A site that mixes greasy side chains with charged and polar ones poses a double problem: a binder must cover the nonpolar surface while compensating any polar group that it cuts off from water. A nuclear transport factor 2 family protein from Cytophagales presents such a site, here to a nanobody. All the structures, gains, losses and ties that follow are computed, not measured.

The target's sequence is: MKLLLLVATTTLLSLLARPARAQNPTPEQLVQQQVDGWNAHDAAAFAAPYADTTALYIYPNQVLKRFKTHDDLQAYYASLFKANPRLHCEVANKMVLKNTVILHEKITGLANRPDSQSLVIYRVEQGKIVSVRFVLD

The starting nanobody, numbered sequentially along its chain, is: EVQLQESGGGLVQAGGSLRLSCAASGSIDIFDLMGWYRQAPGKQREVVAVINRGGRTKYVDSVKGRFTISRDNAKNTVYLQMNSLKPEDTAVYYCNVRYRSPRLPDEWGKGTLVTVSS

Here is the predicted structure of the unmutated complex.
Amino acid sequence: MKLLLLVATTTLLSLLARPARAQNPTPEQLVQQQVDGWNAHDAAAFAAPYADTTALYIYPNQVLKRFKTHDDLQAYYASLFKANPRLHCEVANKMVLKNTVILHEKITGLANRPDSQSLVIYRVEQGKIVSVRFVLD
Amino acid sequence: EVQLQESGGGLVQAGGSLRLSCAASGSIDIFDLMGWYRQAPGKQREVVAVINRGGRTKYVDSVKGRFTISRDNAKNTVYLQMNSLKPEDTAVYYCNVRYRSPRLPDEWGKGTLVTVSS
Repeated sequence: MKLLLLVATTTLLSLLARPARAQNPTPEQLVQQQVDGWNAHDAAAFAAPYADTTALYIYPNQVLKRFKTHDDLQAYYASLFKANPRLHCEVANKMVLKNTVILHEKITGLANRPDSQSLVIYRVEQGKIVSVRFVLD
Repeated sequence: EVQLQESGGGLVQAGGSLRLSCAASGSIDIFDLMGWYRQAPGKQREVVAVINRGGRTKYVDSVKGRFTISRDNAKNTVYLQMNSLKPEDTAVYYCNVRYRSPRLPDEWGKGTLVTVSS
């Protein structure tokens, strides 16, 4: 009589189901995240890709606004979204070179202001947006 | 960040004059439009006068010929000269500035009270 030894091999199949590697977002992905947050009217999502301190300029270097804290930036845009419930940004064109992203932005849905267009230059450093420059007429 | 300091409000008799000032903490060249709004008790805030970067002005009809808006770029200040004041001009007057970029909301002063007695 042959004794059949059933060895239940529990195969470690877990080695094939690696978690996706955490990736640092690309500069393009960071800029797209804030566009998505803008269009969702979600101040936290809008602010998330921004650095703790961020400056906004009229190109090349005329300062519009400096945010001292990330919370200040988030609160500032929360008030904009609340005041403008139909606000929308269309990205008509995009250029990317390393840490620089340039969008052709079309802004609609502002109360008391006509639709507008601009070129917007985003600079990314250490995985965050650190500055925004508006090319205006 | 830009801060707006309003001054020049107060109590005045009908037919009198006041000059409101709105001093910005930085260059006013960053704004497309600067102006004055007013709100009387129980009423909606209304535009009074606006001035653009090029110096073009617009006024609400009820103040034309009595009020003059102006700007001084060297002082980063916008003025409202209010002449021939009437009791119906009684309101809180607010400075407003609109950034050249649509990505930034307007900024508002805290307001200054103008009271015109008969």

The nanobody's third binding loop, CDR3, makes most of the contacts, with support from CDR1 and the amino terminus. Each candidate is made from the best design so far, called the working design, and its substitutions are kept only if it does better.

The first candidate is R103K in CDR3. The arginine lies against target W38 and F134, hydrogen-bonds to Q34 and Y122, and forms a salt bridge with E105. Predicted binding is tentatively improved, and R103K enters the working design. Lysine keeps the salt bridge, the aromatic contacts and the bond to target Y122, and also reaches I107. Its smaller charged tip may fit this pocket more comfortably.

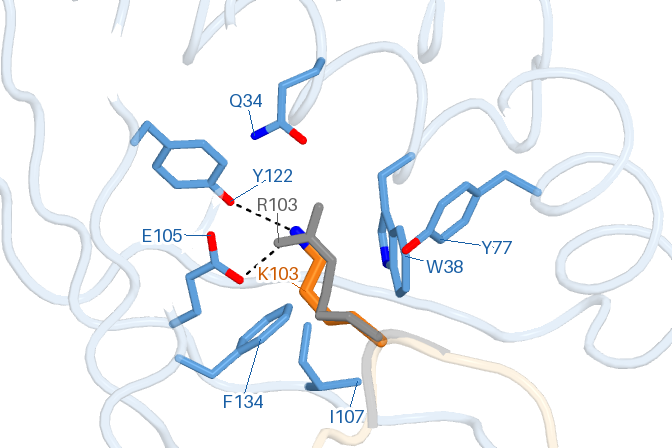
R103K, with the old side chain gray, the new one orange and target residues, including W38, E105 and Y122, blue. Dashes in these pictures mark polar contacts in a single prediction; the text goes by what most predictions agree on, which may be fewer bonds.

I30A/R100V shortens two side chains. In CDR1, I30 touches target I58, Q62 and L64, while R100 rests on target I58 and L136 and bonds through its backbone to R113. Relative to the working design, the modelled candidate probably binds worse. Alanine only grazes the old partners, and valine keeps its packing but loses the hydrogen bond. Either loss could be responsible.

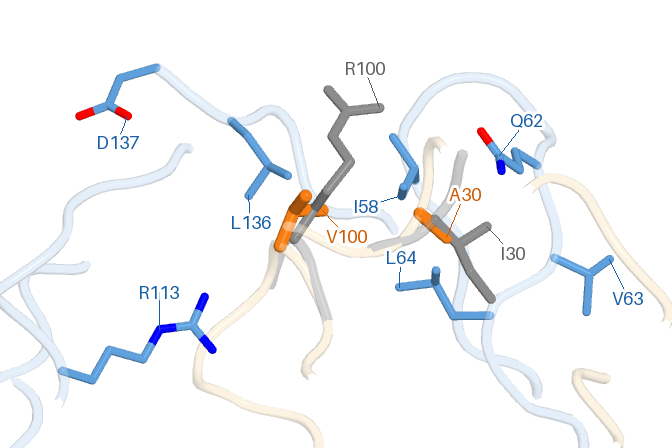
I30A/R100V beside target I58, Q62, L64, R113 and L136.

Y99D/P102E puts two acids into CDR3. Y99 contacts target L64 and makes a backbone hydrogen bond to R113; P102 sits against target I107, R113 and S116. In the prediction, the pair seems to hurt binding badly. No reliable bound arrangement emerges, so new contacts are unknown, though placing carboxylates against nonpolar surface is plausibly costly.

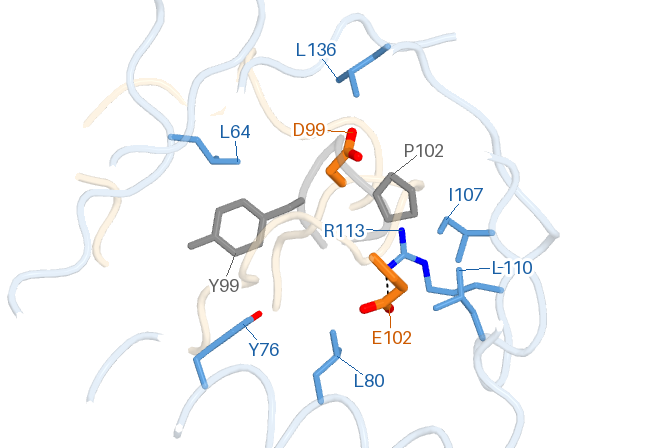
Y99D/P102E with target L64, I107 and R113.

R98Q/K103V removes two positive charges. R98 lies against the like-charged target R113 and bonds to the backbone of N112, while K103 pairs with target E105. Computed binding appears greatly reduced. Glutamine hardly reaches target R113. Valine still touches target W38, I107 and F134, but the lysine's polar bonds are gone. This suggests that packing alone does not satisfy the pocket, although R98Q may share the blame.

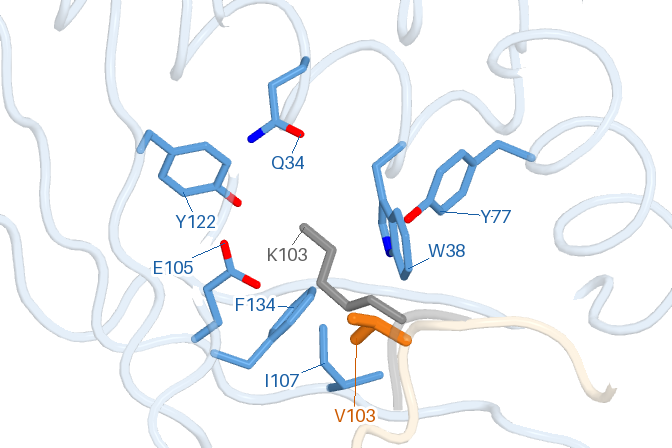
K103V among target W38, E105, I107, Y122 and F134.

L104A trims a CDR3 leucine that spans target L56, L64, Y76 and F134. Compared with the working design, it is expected to bind far worse. Alanine keeps only a glancing contact with target Y76, and neighboring K103 trades packing against target I107 for a bond to Q34. In this pose, the leucine probably fills a nonpolar space that a methyl group cannot.

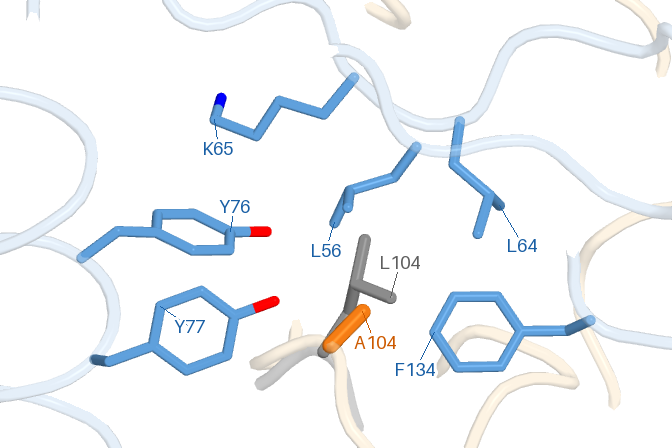
L104A with target L56, L64, Y76 and F134.

I30Y/D32S alters CDR1, where I30 covers target I58, Q62 and L64 and D32 forms a salt bridge with target R113. The combination seems to hurt predicted binding severely. Tyrosine touches only target I58, serine loses the salt bridge, and some CDR3 contacts also lapse. Poorer fit and lost charge pairing are both credible causes.

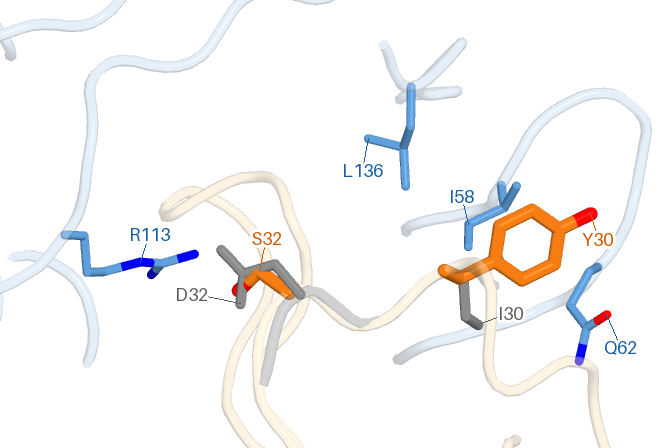
I30Y/D32S near target I58, Q62 and R113, with the old binder laid onto the new pose.

R98W/S101D replaces the arginine beside target R113 and a CDR3 serine that touches target F134. Modelled binding is tentatively improved, and both substitutions are kept. Tryptophan lies against target L80 and R113, presumably adding packing while relieving charge repulsion. Aspartate retains target F134 and hydrogen-bonds to S118, despite the negative charge of E105 nearby. The pose also shifts: binder E1 pairs backbones with target V63, and I30 leaves target Q62 and L64. Neither substitution can be credited alone.

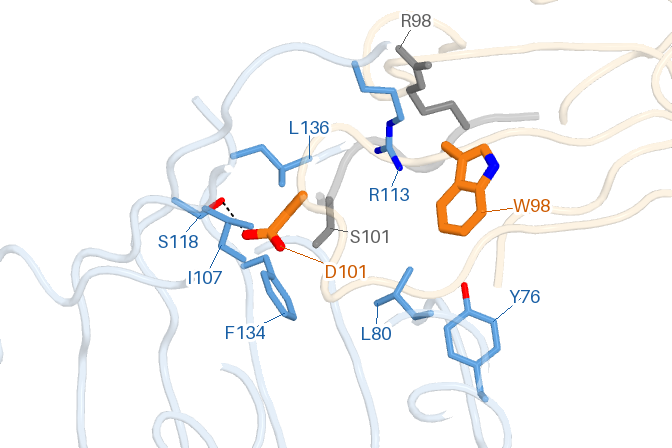
R98W/S101D with target L80, R113, S118 and F134.

L104A is now made in the shifted pose, where the leucine touches target L56, L64 and F134. Relative to the working design, the candidate probably binds about the same in the model, and leucine stays. Alanine retains only target F134. The leucine no longer reaches target Y76 in this pose, which may be why it matters less. The cost of a substitution can depend on the rest of the interface.

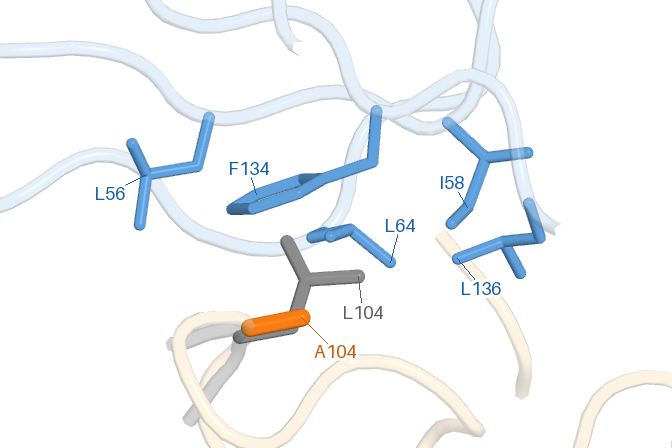
L104A with target L56, L64 and F134.

D101A removes the carboxylate that bonds to target S118 and sits near E105. This seems to hurt computed binding greatly. Alanine still touches target F134, but the pose shifts and several contacts gained with R98W/S101D disappear. The aspartate's hydrogen bond may hold the loop in position, a benefit that apparently outweighs the nearby like charge.

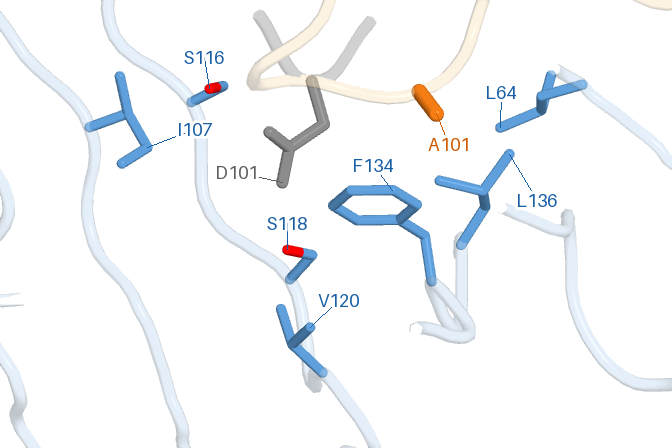
D101A near target S116, S118 and F134.

I30H/W98D changes the isoleucine resting on target I58 and the tryptophan lying against target L80 and R113. Predicted binding is tentatively reduced. Histidine touches target I58 and L136, whereas aspartate keeps R113 but loses L80. Binder D106 also loses its hydrogen bond to target Y76. An opposite charge beside target R113 may be poor compensation for the aromatic ring, though the histidine's effect cannot be separated.

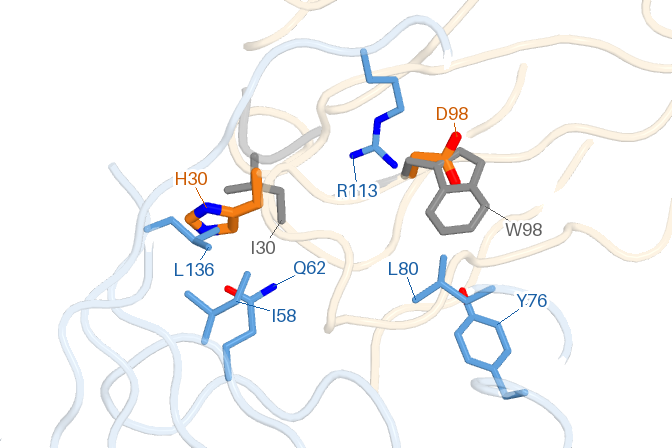
I30H/W98D with target I58, L80, R113 and L136.

L33D/L104K exchanges two leucines for charged residues. L33, in CDR1, touches target R113, and L104 touches target L56, L64 and F134. The candidate is expected to bind much like the working design, which stands. Aspartate stays against target R113 without a salt bridge, and lysine keeps L64 and F134, probably through its hydrocarbon stem. New CDR1 contacts with target Q62 and L136 may offset losses elsewhere.

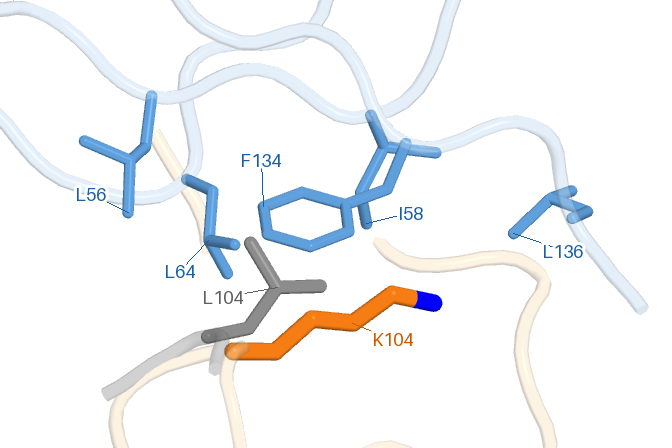
L104K beside target L56, L64 and F134.

L33M gives the leucine next to target R113 a more flexible, unbranched replacement. It seems neutral for predicted binding and is not kept. Methionine only brushes target N112 and R113, suggesting that packing from this position contributes little.

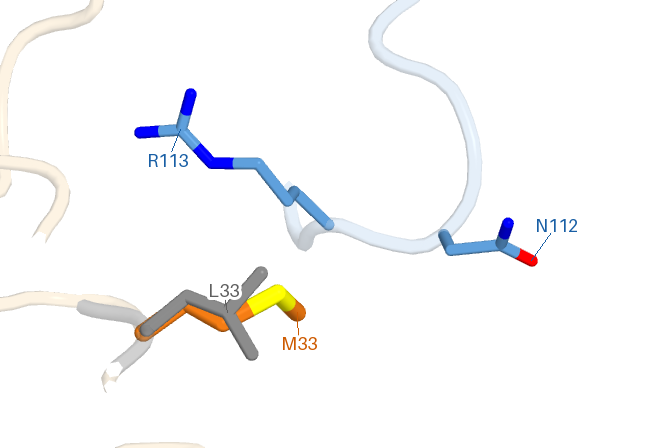
L33M near target N112 and R113.

D32E/L104W enlarges two side chains. D32 pairs with target R113 and touches P114, while L104 lies against target L56, L64 and F134. Modelled binding appears sharply reduced. Glutamate finds no lasting partner, the new tryptophan touches only target L64, and binder W98 leaves target L80. The salt bridge may require a particular reach as well as a charge, and the large ring may not fit the leucine's space.

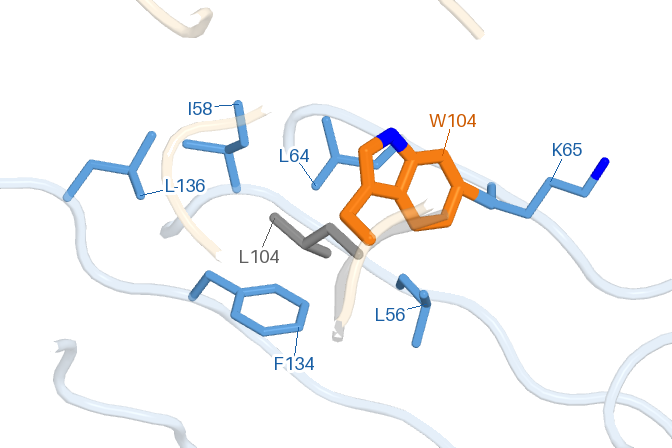
L104W among target L56, L64, K65 and F134.

D101N/K103R puts an amide in place of the acid bonded to target S118, and restores arginine where lysine engages target Q34, E105 and Y122. Against the working design, it is predicted to bind far worse. The model gives no trustworthy pose, so contacts cannot explain the loss. Arginine fits this pocket in the starting design, which cautions against blaming it alone.

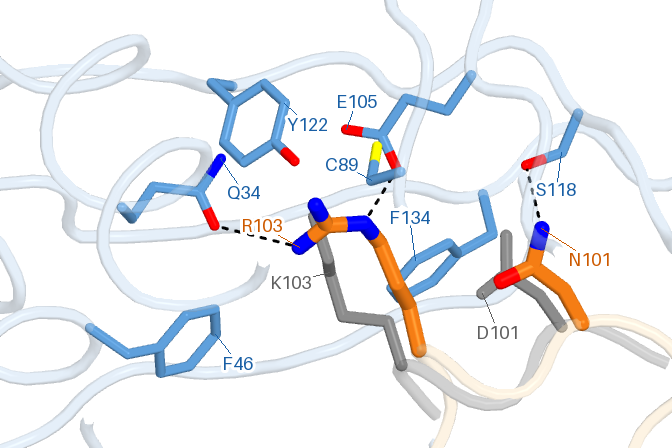
D101N/K103R with target Q34, E105, S118 and Y122.

S27V/Y99P changes a CDR1 serine with no stable target contact and a tyrosine that touches target I58 and L64. The pair seems to help computed binding and joins the working design. Valine meets target I58 and Q62, while proline keeps L64 and the backbone bond to R113. Binder V2 takes over the backbone pairing with target V63, and binder E1 bonds to the backbone of target R66. Added packing and a stiffer CDR3 could each contribute.

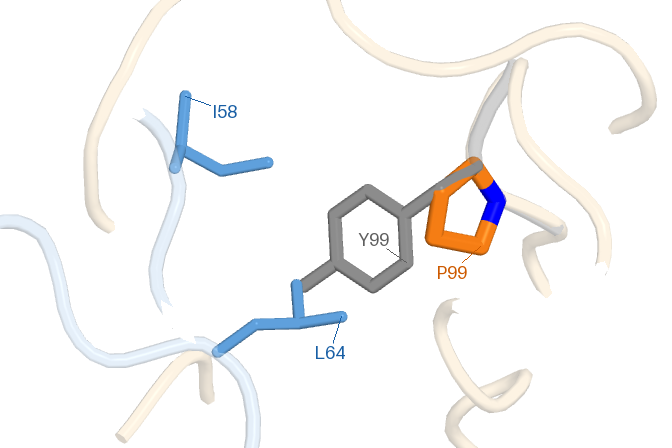
Y99P beside target I58 and L64.

I30K introduces a charge where isoleucine now touches target I58 and L136. Predicted binding appears greatly reduced. Lysine keeps only target I58, while binder V27 loses that same partner and binder V2 loses its bond to target V63. A compact nonpolar side chain here probably both suits the surface and steadies neighboring contacts.

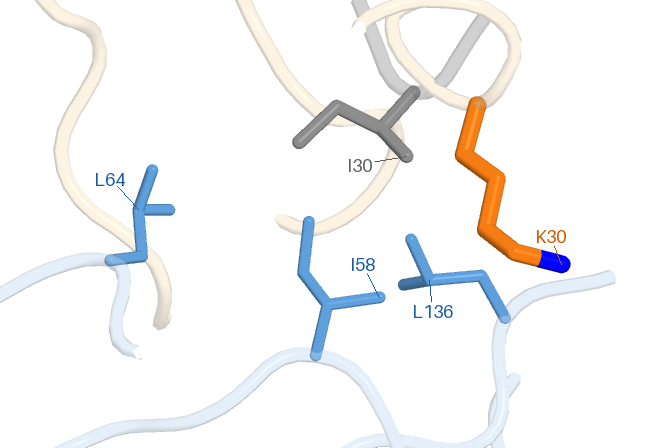
I30K near target I58, L64 and L136.

R100I replaces an arginine that rests on target L136 and hydrogen-bonds to the backbone of D137. Relative to the working design, the modelled candidate probably binds the same, so arginine remains. Isoleucine keeps the packing without the hydrogen bond, which suggests that the bond brings little net benefit.

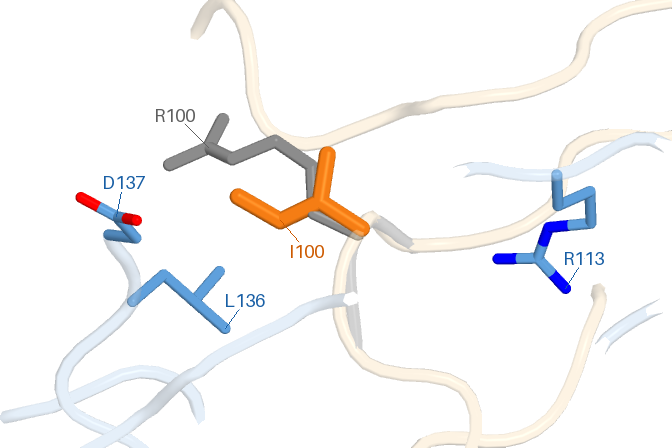
R100I with target R113, L136 and D137.

K58F/L104H changes a CDR2 lysine that skims target N112 and the leucine against target L56, L64 and F134. Together they seem to hurt predicted binding severely. Phenylalanine makes no persistent contact. The pose shifts, with histidine instead touching target Y76 and bonding through its backbone to R113, and binder V2 loses its hold on target V63 and L64. A polar ring may be ill suited to the leucine's site, although neither substitution is isolated.

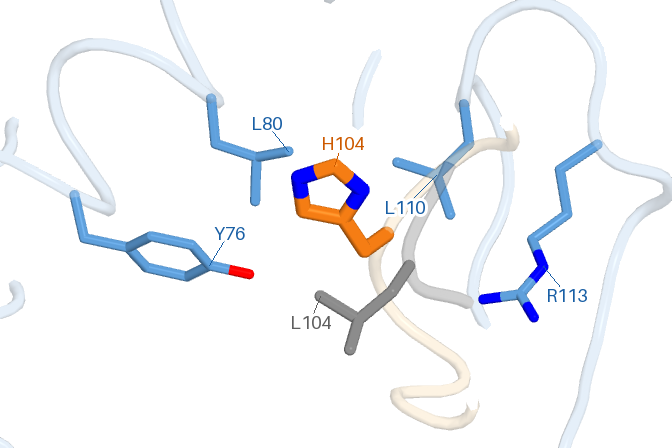
L104H near target Y76, L80 and R113, with the old binder laid onto the new pose.

The best design overall carries S27V/R98W/Y99P/S101D/R103K. It is predicted to bind far better than the starting nanobody, with a confidently modelled interface.

Its sequence is: EVQLQESGGGLVQAGGSLRLSCAASGVIDIFDLMGWYRQAPGKQREVVAVINRGGRTKYVDSVKGRFTISRDNAKNTVYLQMNSLKPEDTAVYYCNVWPRDPKLPDEWGKGTLVTVSS

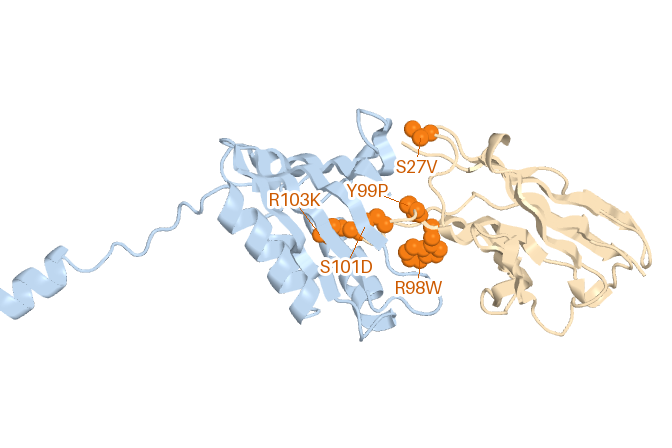
The whole final complex, with the target pale blue, the binder pale orange and side chains that differ from the start shown as orange spheres.

The predictions favor a CDR3 that places polar groups precisely within nonpolar surroundings. At binder position 103 they favor lysine, which pairs with target E105 and bonds to Q34 and Y122 amid W38, F46 and F134. At 101 they favor aspartate reaching target S118, accompanied by tryptophan at 98 across target L80 and R113. Binder prolines 99, 102 and 105 supply packing around these anchors.

Outside CDR3, the favored arrangement has compact nonpolar side chains at 27 and 30 against target I58, aspartate at 32 paired with target R113, and an amino terminus bonded to the target's backbone. Binder positions 33 and 100 appear more tolerant. Leucine is the safest choice at 104, since tolerance of alanine varies with the pose.

The models argue against a lysine at 30 or an alanine at 101. With less certainty, because these substitutions come in pairs, they also disfavor acids at 98, 99 and 102, an uncharged residue at 103, replacements for the aspartate at 32, and aromatic rings at 104.